# Designing a minibinder against a pyrimidine/purine nucleoside phosphorylase

Our target was the pyrimidine/purine nucleoside phosphorylase from Rhodocyclales.

Target sequence: MTEKTLIEGVSVAKEANVYFGGKCVSHNLTLADGTRKSVGVVLPATLTFTTASPEVMEIVAGACSVRMGGDAEWRSFEAGQTFKVAGSSSFDIQVVGSPMHYVCHFG

Starting minibinder: SGGEEEELARRIRRLREKIVELVAAWSEVKKELGEPPEYMNIAYDGSDPEAFKEVAKQFGLTDEDWEELLRLETREEVVELVKRVRRRLA

Folding the sequences together gives this model.
Amino acid sequence: MTEKTLIEGVSVAKEANVYFGGKCVSHNLTLADGTRKSVGVVLPATLTFTTASPEVMEIVAGACSVRMGGDAEWRSFEAGQTFKVAGSSSFDIQVVGSPMHYVCHFG
Amino acid sequence: SGGEEEELARRIRRLREKIVELVAAWSEVKKELGEPPEYMNIAYDGSDPEAFKEVAKQFGLTDEDWEELLRLETREEVVELVKRVRRRLA
Repeated sequence: MTEKTLIEGVSVAKEANVYFGGKCVSHNLTLADGTRKSVGVVLPATLTFTTASPEVMEIVAGACSVRMGGDAEWRSFEAGQTFKVAGSSSFDIQVVGSPMHYVCHFG
Repeated sequence: SGGEEEELARRIRRLREKIVELVAAWSEVKKELGEPPEYMNIAYDGSDPEAFKEVAKQFGLTDEDWEELLRLETREEVVELVKRVRRRLA
């Protein structure tokens, strides 16, 4: 079992972002220095993300496969791994079996 | 029937590009107005051609706005559409 880590001293937006009929749910966070992040869960599904700002996606629990927009190739990620996404782009995430939990680092 | 799968894939790719442009223009307008940037992933069923319009509706686009978006060719035109949508929502 992967040990949990904490993000401390944050303001949490009370209203969640609910996407794709509840298959992806996240909360926006603001750190004391103004840094923005979100924490979220993707339930088993295949879904498309579209981004405004560049992001680093950190997988905290579970696993997923990711395909950048236009690519045919899926890449696998599991807890402890990260991947980068350009702003103004899209990518697909596929989660199978168990929920995947993530932290999105904006910027 | 074989041509239908290829046509669907091309349609999906165009719709994905339009949503990417919409999000980019929305972010650009927020920056111009000094508003906080969009700090959320927008997630949807990218395999369903009908899902893209529903995403646009979440930004406040009407059916007419959506049809206009599909016809626009430049970032500047999309930015102007976003400004009109935002003024209507204000």

Every structure and outcome here was predicted by computation, and none was measured.

## Candidate 1

We began with two swaps in the binder's first helix, arginine 16 to phenylalanine and valine 20 to isoleucine. Predicted affinity was far lower. Arg16 had made a hydrogen bond to target Thr48 and a salt bridge to Asp92, while Val20 had rested on target Ser88 and Ser89. No reliable pose emerged, perhaps because phenylalanine could replace neither polar link.

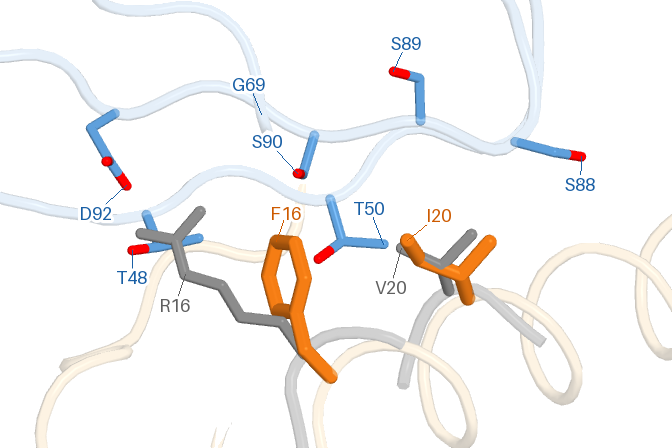
Arginine 16 to phenylalanine and valine 20 to isoleucine near target Thr48, Ser88 and Asp92, with old side chains gray, new ones orange and target residues blue. Throughout, dashed lines are the polar contacts of just the one model drawn; only those that persist from model to model count as bonds in the text.

## Candidate 2

Next, around the binder's strand, came asparagine 41 to methionine, isoleucine 42 to serine and aspartate 45 to glutamate. The modelled interaction got much weaker. Position 41's backbone bond moved from target Tyr19 to Thr50, binder Met40 took over Tyr19, and position 45 left target Phe20. That suggested a strand slipping out of register.

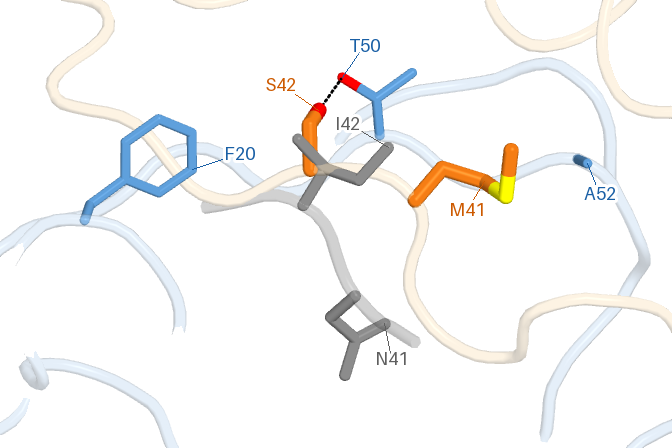
Asparagine 41 to methionine and isoleucine 42 to serine near target Thr50 and Ala52, with the old binder overlaid on the new pose.

## Candidate 3

This candidate combined arginine 16 to methionine, alanine 24 to methionine and glycine 46 to phenylalanine. The calculation strongly disfavored it. Binder Arg16 and Gly46 had both bonded to target Thr48, while Ala24 had only grazed target Ser88. Losing the charge or glycine's flexibility may have hurt, but there was no dependable structure to inspect.

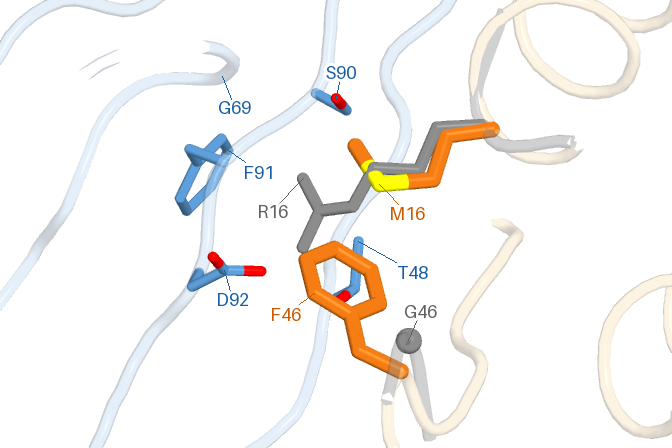
Arginine 16 to methionine and glycine 46 to phenylalanine, overlaid on the earlier pose near target Thr48 and Asp92.

## Candidate 4

Then came a single swap in a binder loop, methionine 40 to glutamate. Predicted affinity was higher. Methionine had leaned on target Tyr19. Glutamate instead formed a salt bridge with target Arg36, touched Phe106 and made backbone hydrogen bonds involving Thr51 and Ala52. Pairing opposite charges apparently reseated the loop, and this became the working design.

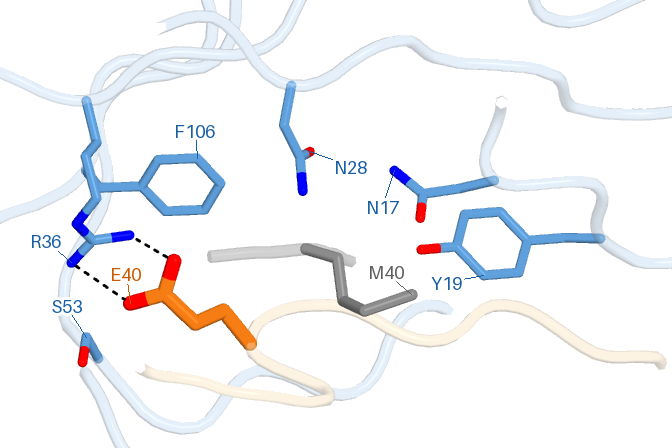
Methionine 40 to glutamate, with target Tyr19, Arg36 and Phe106.

## Candidate 5

What about tyrosine 44 to arginine, in the binder's strand? This was expected to be a much weaker binder. Tyr44 had paired backbones with target Thr48, lain against it and hydrogen-bonded to Thr50. The variant could not be placed reliably. Presumably a flexible, charged chain was a poor substitute for a ring lying over the target's strand.

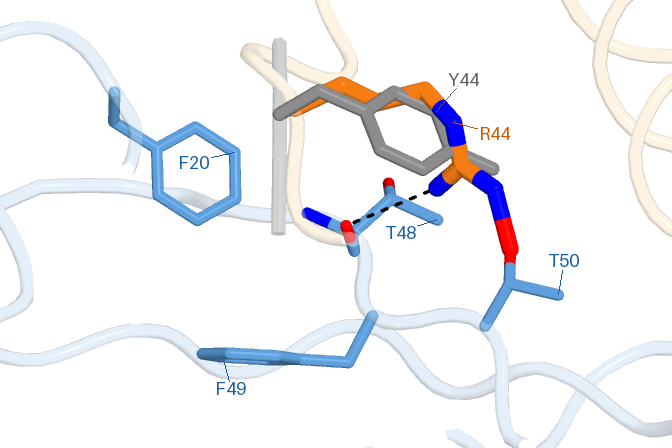
Tyrosine 44 to arginine, beside target Thr48, Phe49 and Thr50.

## Candidate 6

Here the swaps were valine 23 to asparagine and tyrosine 44 to serine. The pair was predicted to bind far more weakly. Binder Val23 had covered target Thr50 and Ala52, so both swaps removed nonpolar surface near Thr50. That was a plausible cause, although the new pose was too uncertain to say more.

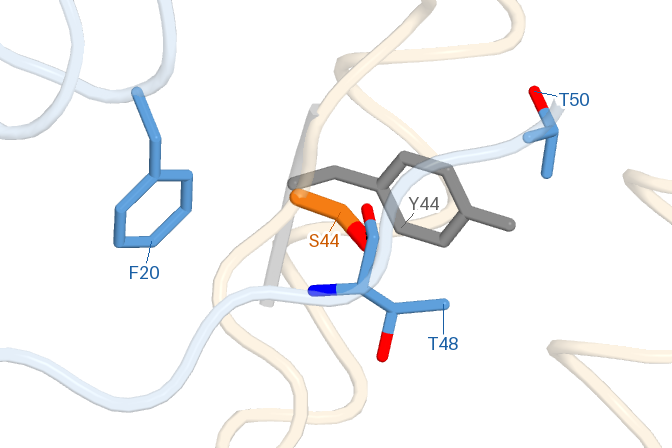
Tyrosine 44 to serine, beside target Phe20, Thr48 and Thr50.

## Candidate 7

Now we had asparagine 41 to histidine, isoleucine 42 to valine and leucine 61 to phenylalanine. The modelled interaction got stronger, and all three swaps entered the working design. Binder His41 kept asparagine's hydrogen bonds to target Tyr19 and Glu55 while nestling against Phe49, Thr51, Cys104 and Phe106. Binder Val42 kept the backbone bond to target Thr50 and reached Tyr19, whereas binder Phe61 made no lasting contact. A polar ring seemed well suited to that partly greasy pocket, though histidine was never tested alone.

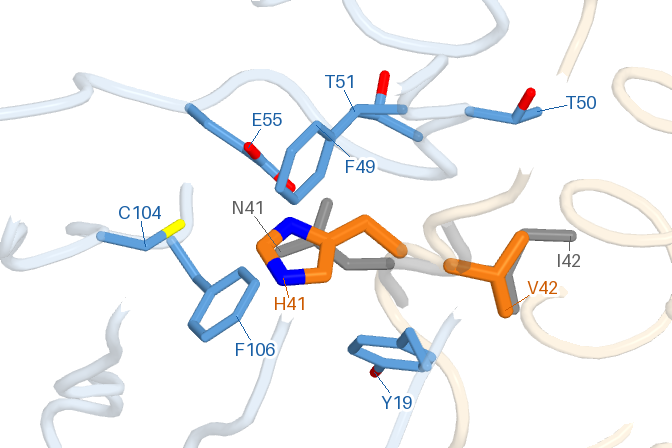
Asparagine 41 to histidine and isoleucine 42 to valine, among target Tyr19, Phe49, Glu55 and Phe106.

## Candidate 8

With tyrosine 39 to phenylalanine, predicted affinity was essentially unchanged. Neither ring in this binder loop held a steady contact with the target, so the hydroxyl probably mattered little. The working design kept tyrosine.

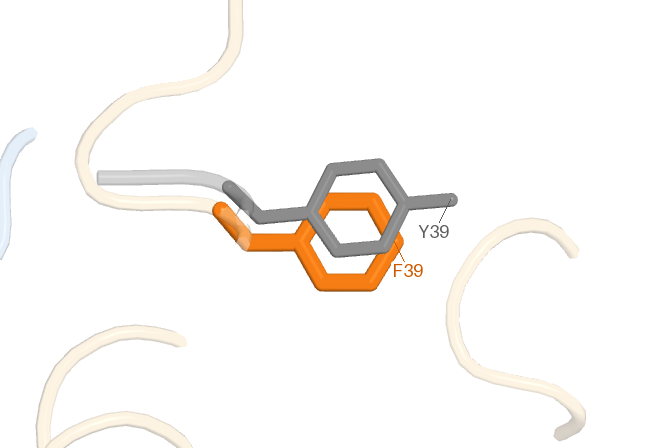
Tyrosine 39 to phenylalanine, with no target residue near enough to draw.

## Candidate 9

The next pair was alanine 43 to isoleucine and aspartate 45 to glutamate. It was heavily disfavored by the calculation. Yet binder Ile43 kept alanine's contacts with target Tyr19 and Phe49 and added Cys24 and Leu47, while Glu45 still met target Phe20. Binder Val23 and His41 both lost their packing against target Thr51, hinting at displacement, but the contacts did not fully explain so large a drop.

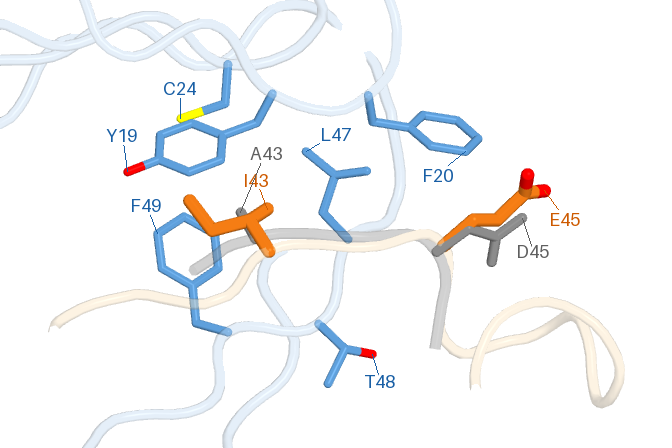
Alanine 43 to isoleucine and aspartate 45 to glutamate, near target Tyr19, Phe20, Leu47 and Phe49.

## Candidate 10

Arginine 16 to alanine arrived with proline 37 to histidine. Predicted affinity was much lower. In the binder's loop, His37 gained a hydrogen bond to target Arg36, but Ala16 gave up target Thr48 and Asp92. The missing salt bridge was a likely cost, and losing proline's rigidity may have added to it.

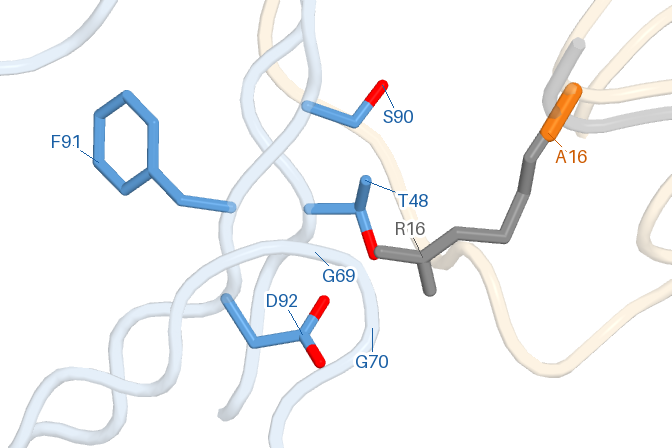
Arginine 16 to alanine, near target Thr48, Ser90 and Asp92.

## Candidate 11

This candidate carried valine 23 to serine, histidine 41 to lysine and alanine 43 to phenylalanine. The modelled interaction became far weaker. Binder Val23 had covered target Thr50 through Ala52, and both His41 and Ala43 had touched target Phe49. Without a trustworthy pose, lost packing and crowding by the new ring remained guesses.

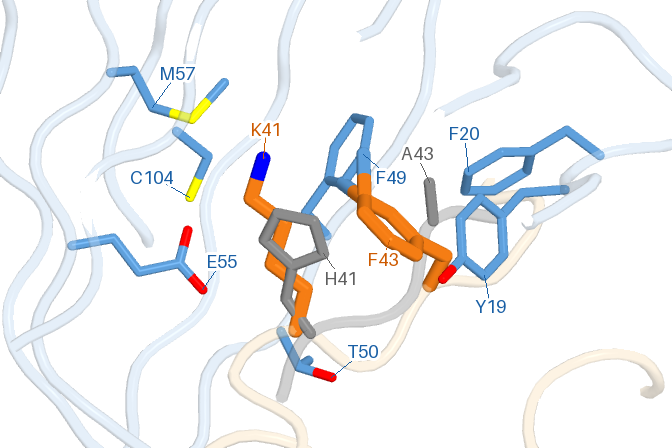
Histidine 41 to lysine and alanine 43 to phenylalanine, near target Tyr19, Phe49 and Glu55.

## Candidate 12

In the binder's helices came serine 27 to alanine and glutamine 58 to methionine. This candidate was predicted to bind more tightly and became the working design. Position 27 only brushed target Ala52, before and after. Met58, however, settled against target Tyr19, which glutamine had hardly reached, and binder Glu40 gained a hydrogen bond to target Ser53. Methionine's fit against an aromatic ring may have helped, but either swap could have been responsible.

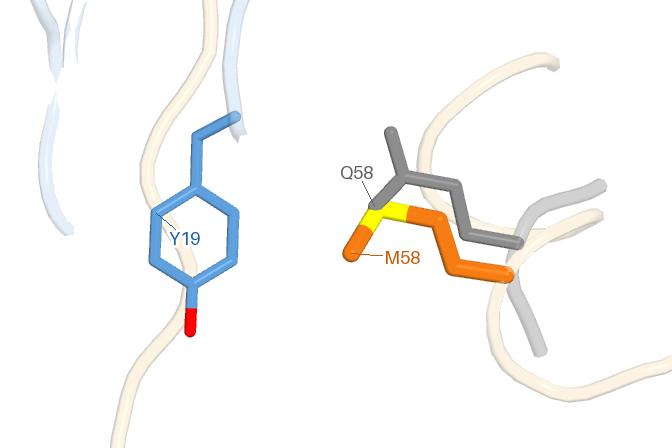
Glutamine 58 to methionine, beside target Tyr19.

## Candidate 13

Then the first helix took arginine 16 to histidine, valine 20 to histidine and valine 23 to histidine. Predicted affinity was lower. Binder His23 gained a hydrogen bond to target Thr50, but His20 shifted from target Thr50 and Ser88 to Ser89, and binder Ile19 also left Thr50. His16 lacked the salt bridge to target Asp92. The losses apparently outweighed the gains.

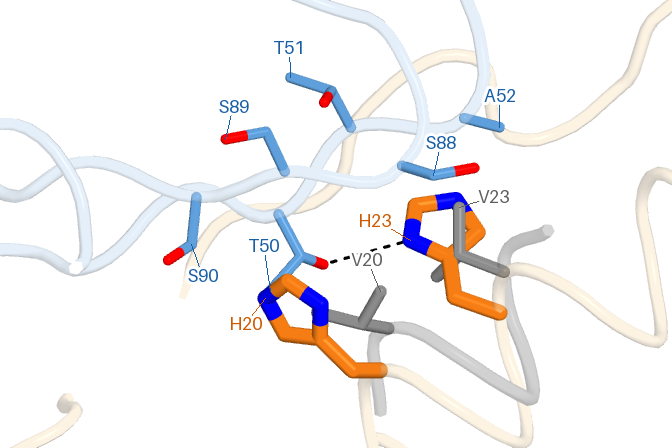
Valine 20 to histidine and valine 23 to histidine, near target Thr50, Ala52 and Ser89.

## Candidate 14

Next were arginine 10 to glutamate, glutamate 40 to glutamine and histidine 41 to serine. The result was expected to be a far weaker binder. Position 10 had no stable contact either way. Neutral Gln40 lost the salt bridge to target Arg36, and little Ser41 lost target Phe49, Glu55, Cys104 and Phe106. Both the missing charge and the emptied pocket could have contributed.

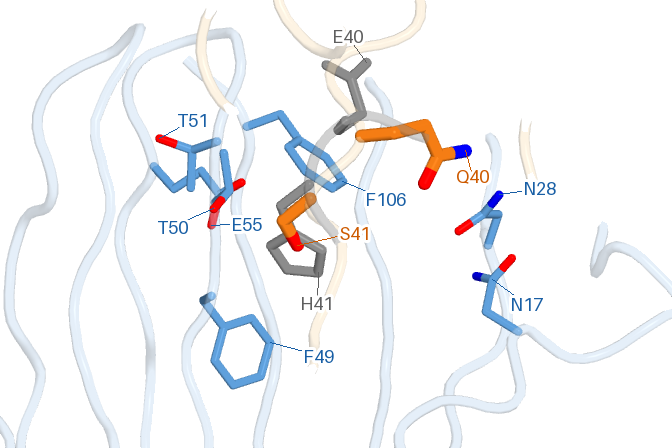
Glutamate 40 to glutamine and histidine 41 to serine, near target Phe49, Glu55 and Phe106.

## Candidate 15

Tryptophan 26 to glutamate came with glutamate 40 to aspartate. The calculation favored the pair, and the working design took both. Binder position 26 had no persistent contact before or after. Asp40 kept the salt bridge to target Arg36 and the backbone bond to Ala52, adding packing and a backbone bond at Ser53. The shorter acid may have drawn the loop closer, though an indirect effect from position 26 remained possible.

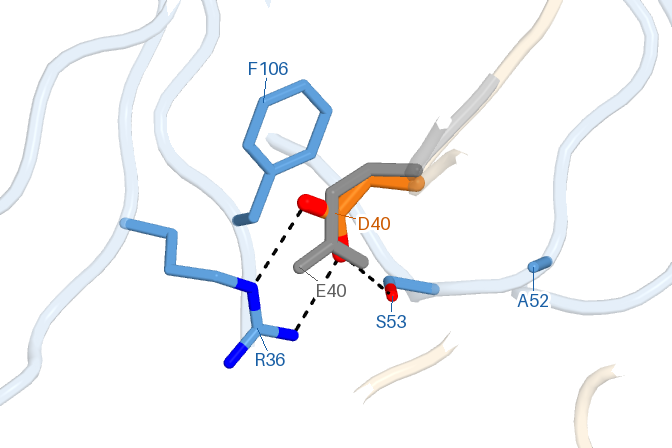
Glutamate 40 to aspartate, with target Arg36, Ala52, Ser53 and Phe106.

## Candidate 16

Here we had aspartate 40 to histidine, aspartate 45 to asparagine and methionine 58 to leucine. This was predicted to bind much more weakly. Asn45 still met target Phe20, and Leu58 rested on target Tyr19, which Met58 by then only skimmed. His40, however, lost the bonds to target Arg36, Ala52 and Ser53, making it the likeliest cause.

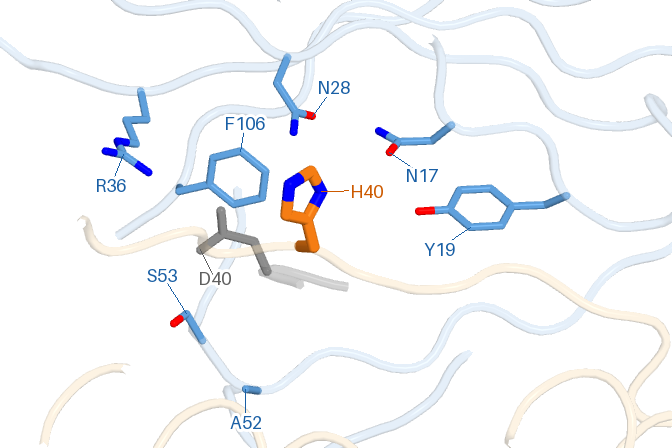
Aspartate 40 to histidine, near target Arg36, Ala52 and Ser53.

## Candidate 17

This candidate joined arginine 16 to tryptophan, proline 36 to leucine and methionine 58 to isoleucine. Its predicted affinity was far lower. Binder Arg16 had bonded to target Ser90 and Asp92, Pro36 had leaned on target Arg36, and Met58 had scarcely met target Tyr19. No convincing pose was found, so blaming the lost salt bridge remained an inference.

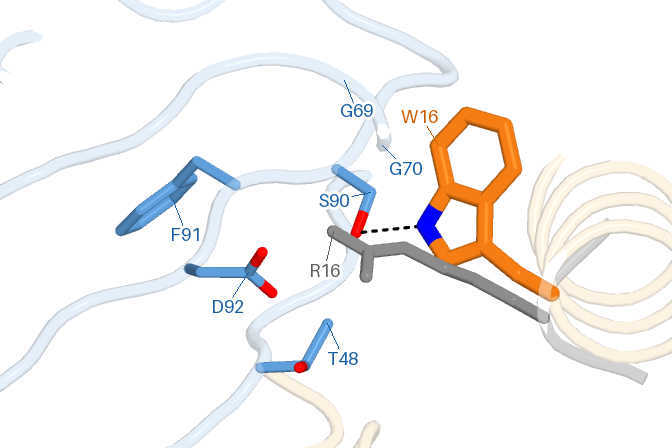
Arginine 16 to tryptophan, near target Thr48, Ser90 and Asp92.

## What the predictions favored

The best design was candidate 15, with a predicted affinity far higher than the start's and a confidently modelled interface. It carried the new residues Glu26, Ala27, Asp40, His41, Val42, Met58 and Phe61.

Final sequence: SGGEEEELARRIRRLREKIVELVAAEAEVKKELGEPPEYDHVAYDGSDPEAFKEVAKMFGFTDEDWEELLRLETREEVVELVKRVRRRLA

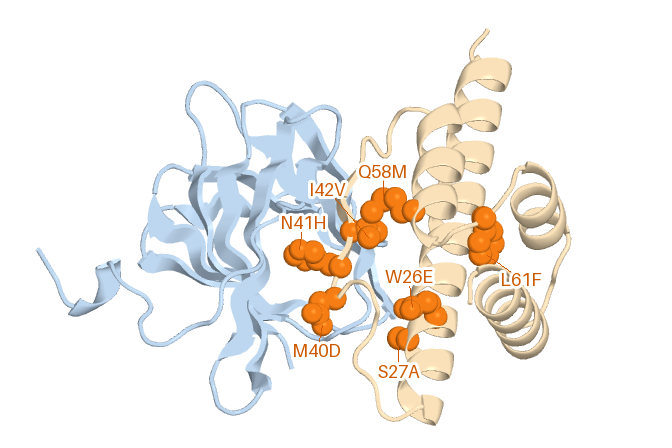
The final complex, with the target pale blue, the binder pale orange and side chains that differ from the start as orange spheres.

So what did this target want? The predictions favored a binder strand whose positions 42 and 44 paired backbones with target Thr50 and Thr48. They favored an acid at binder position 40 facing target Arg36, the only gain isolated by a single swap. Beside it, the best designs had histidine at 41, bonding to target Glu55 among aromatic neighbors. Their helix laid nonpolar Ile19, Val20 and Val23 over target Thr50 and offered Arg16 to target Asp92.

The calculation disfavored trading binder Tyr44's ring for arginine. It also disfavored every candidate that removed Arg16, made position 23 polar, enlarged Ala43, replaced Asp45 or took the acid from position 40, although those swaps always came with others.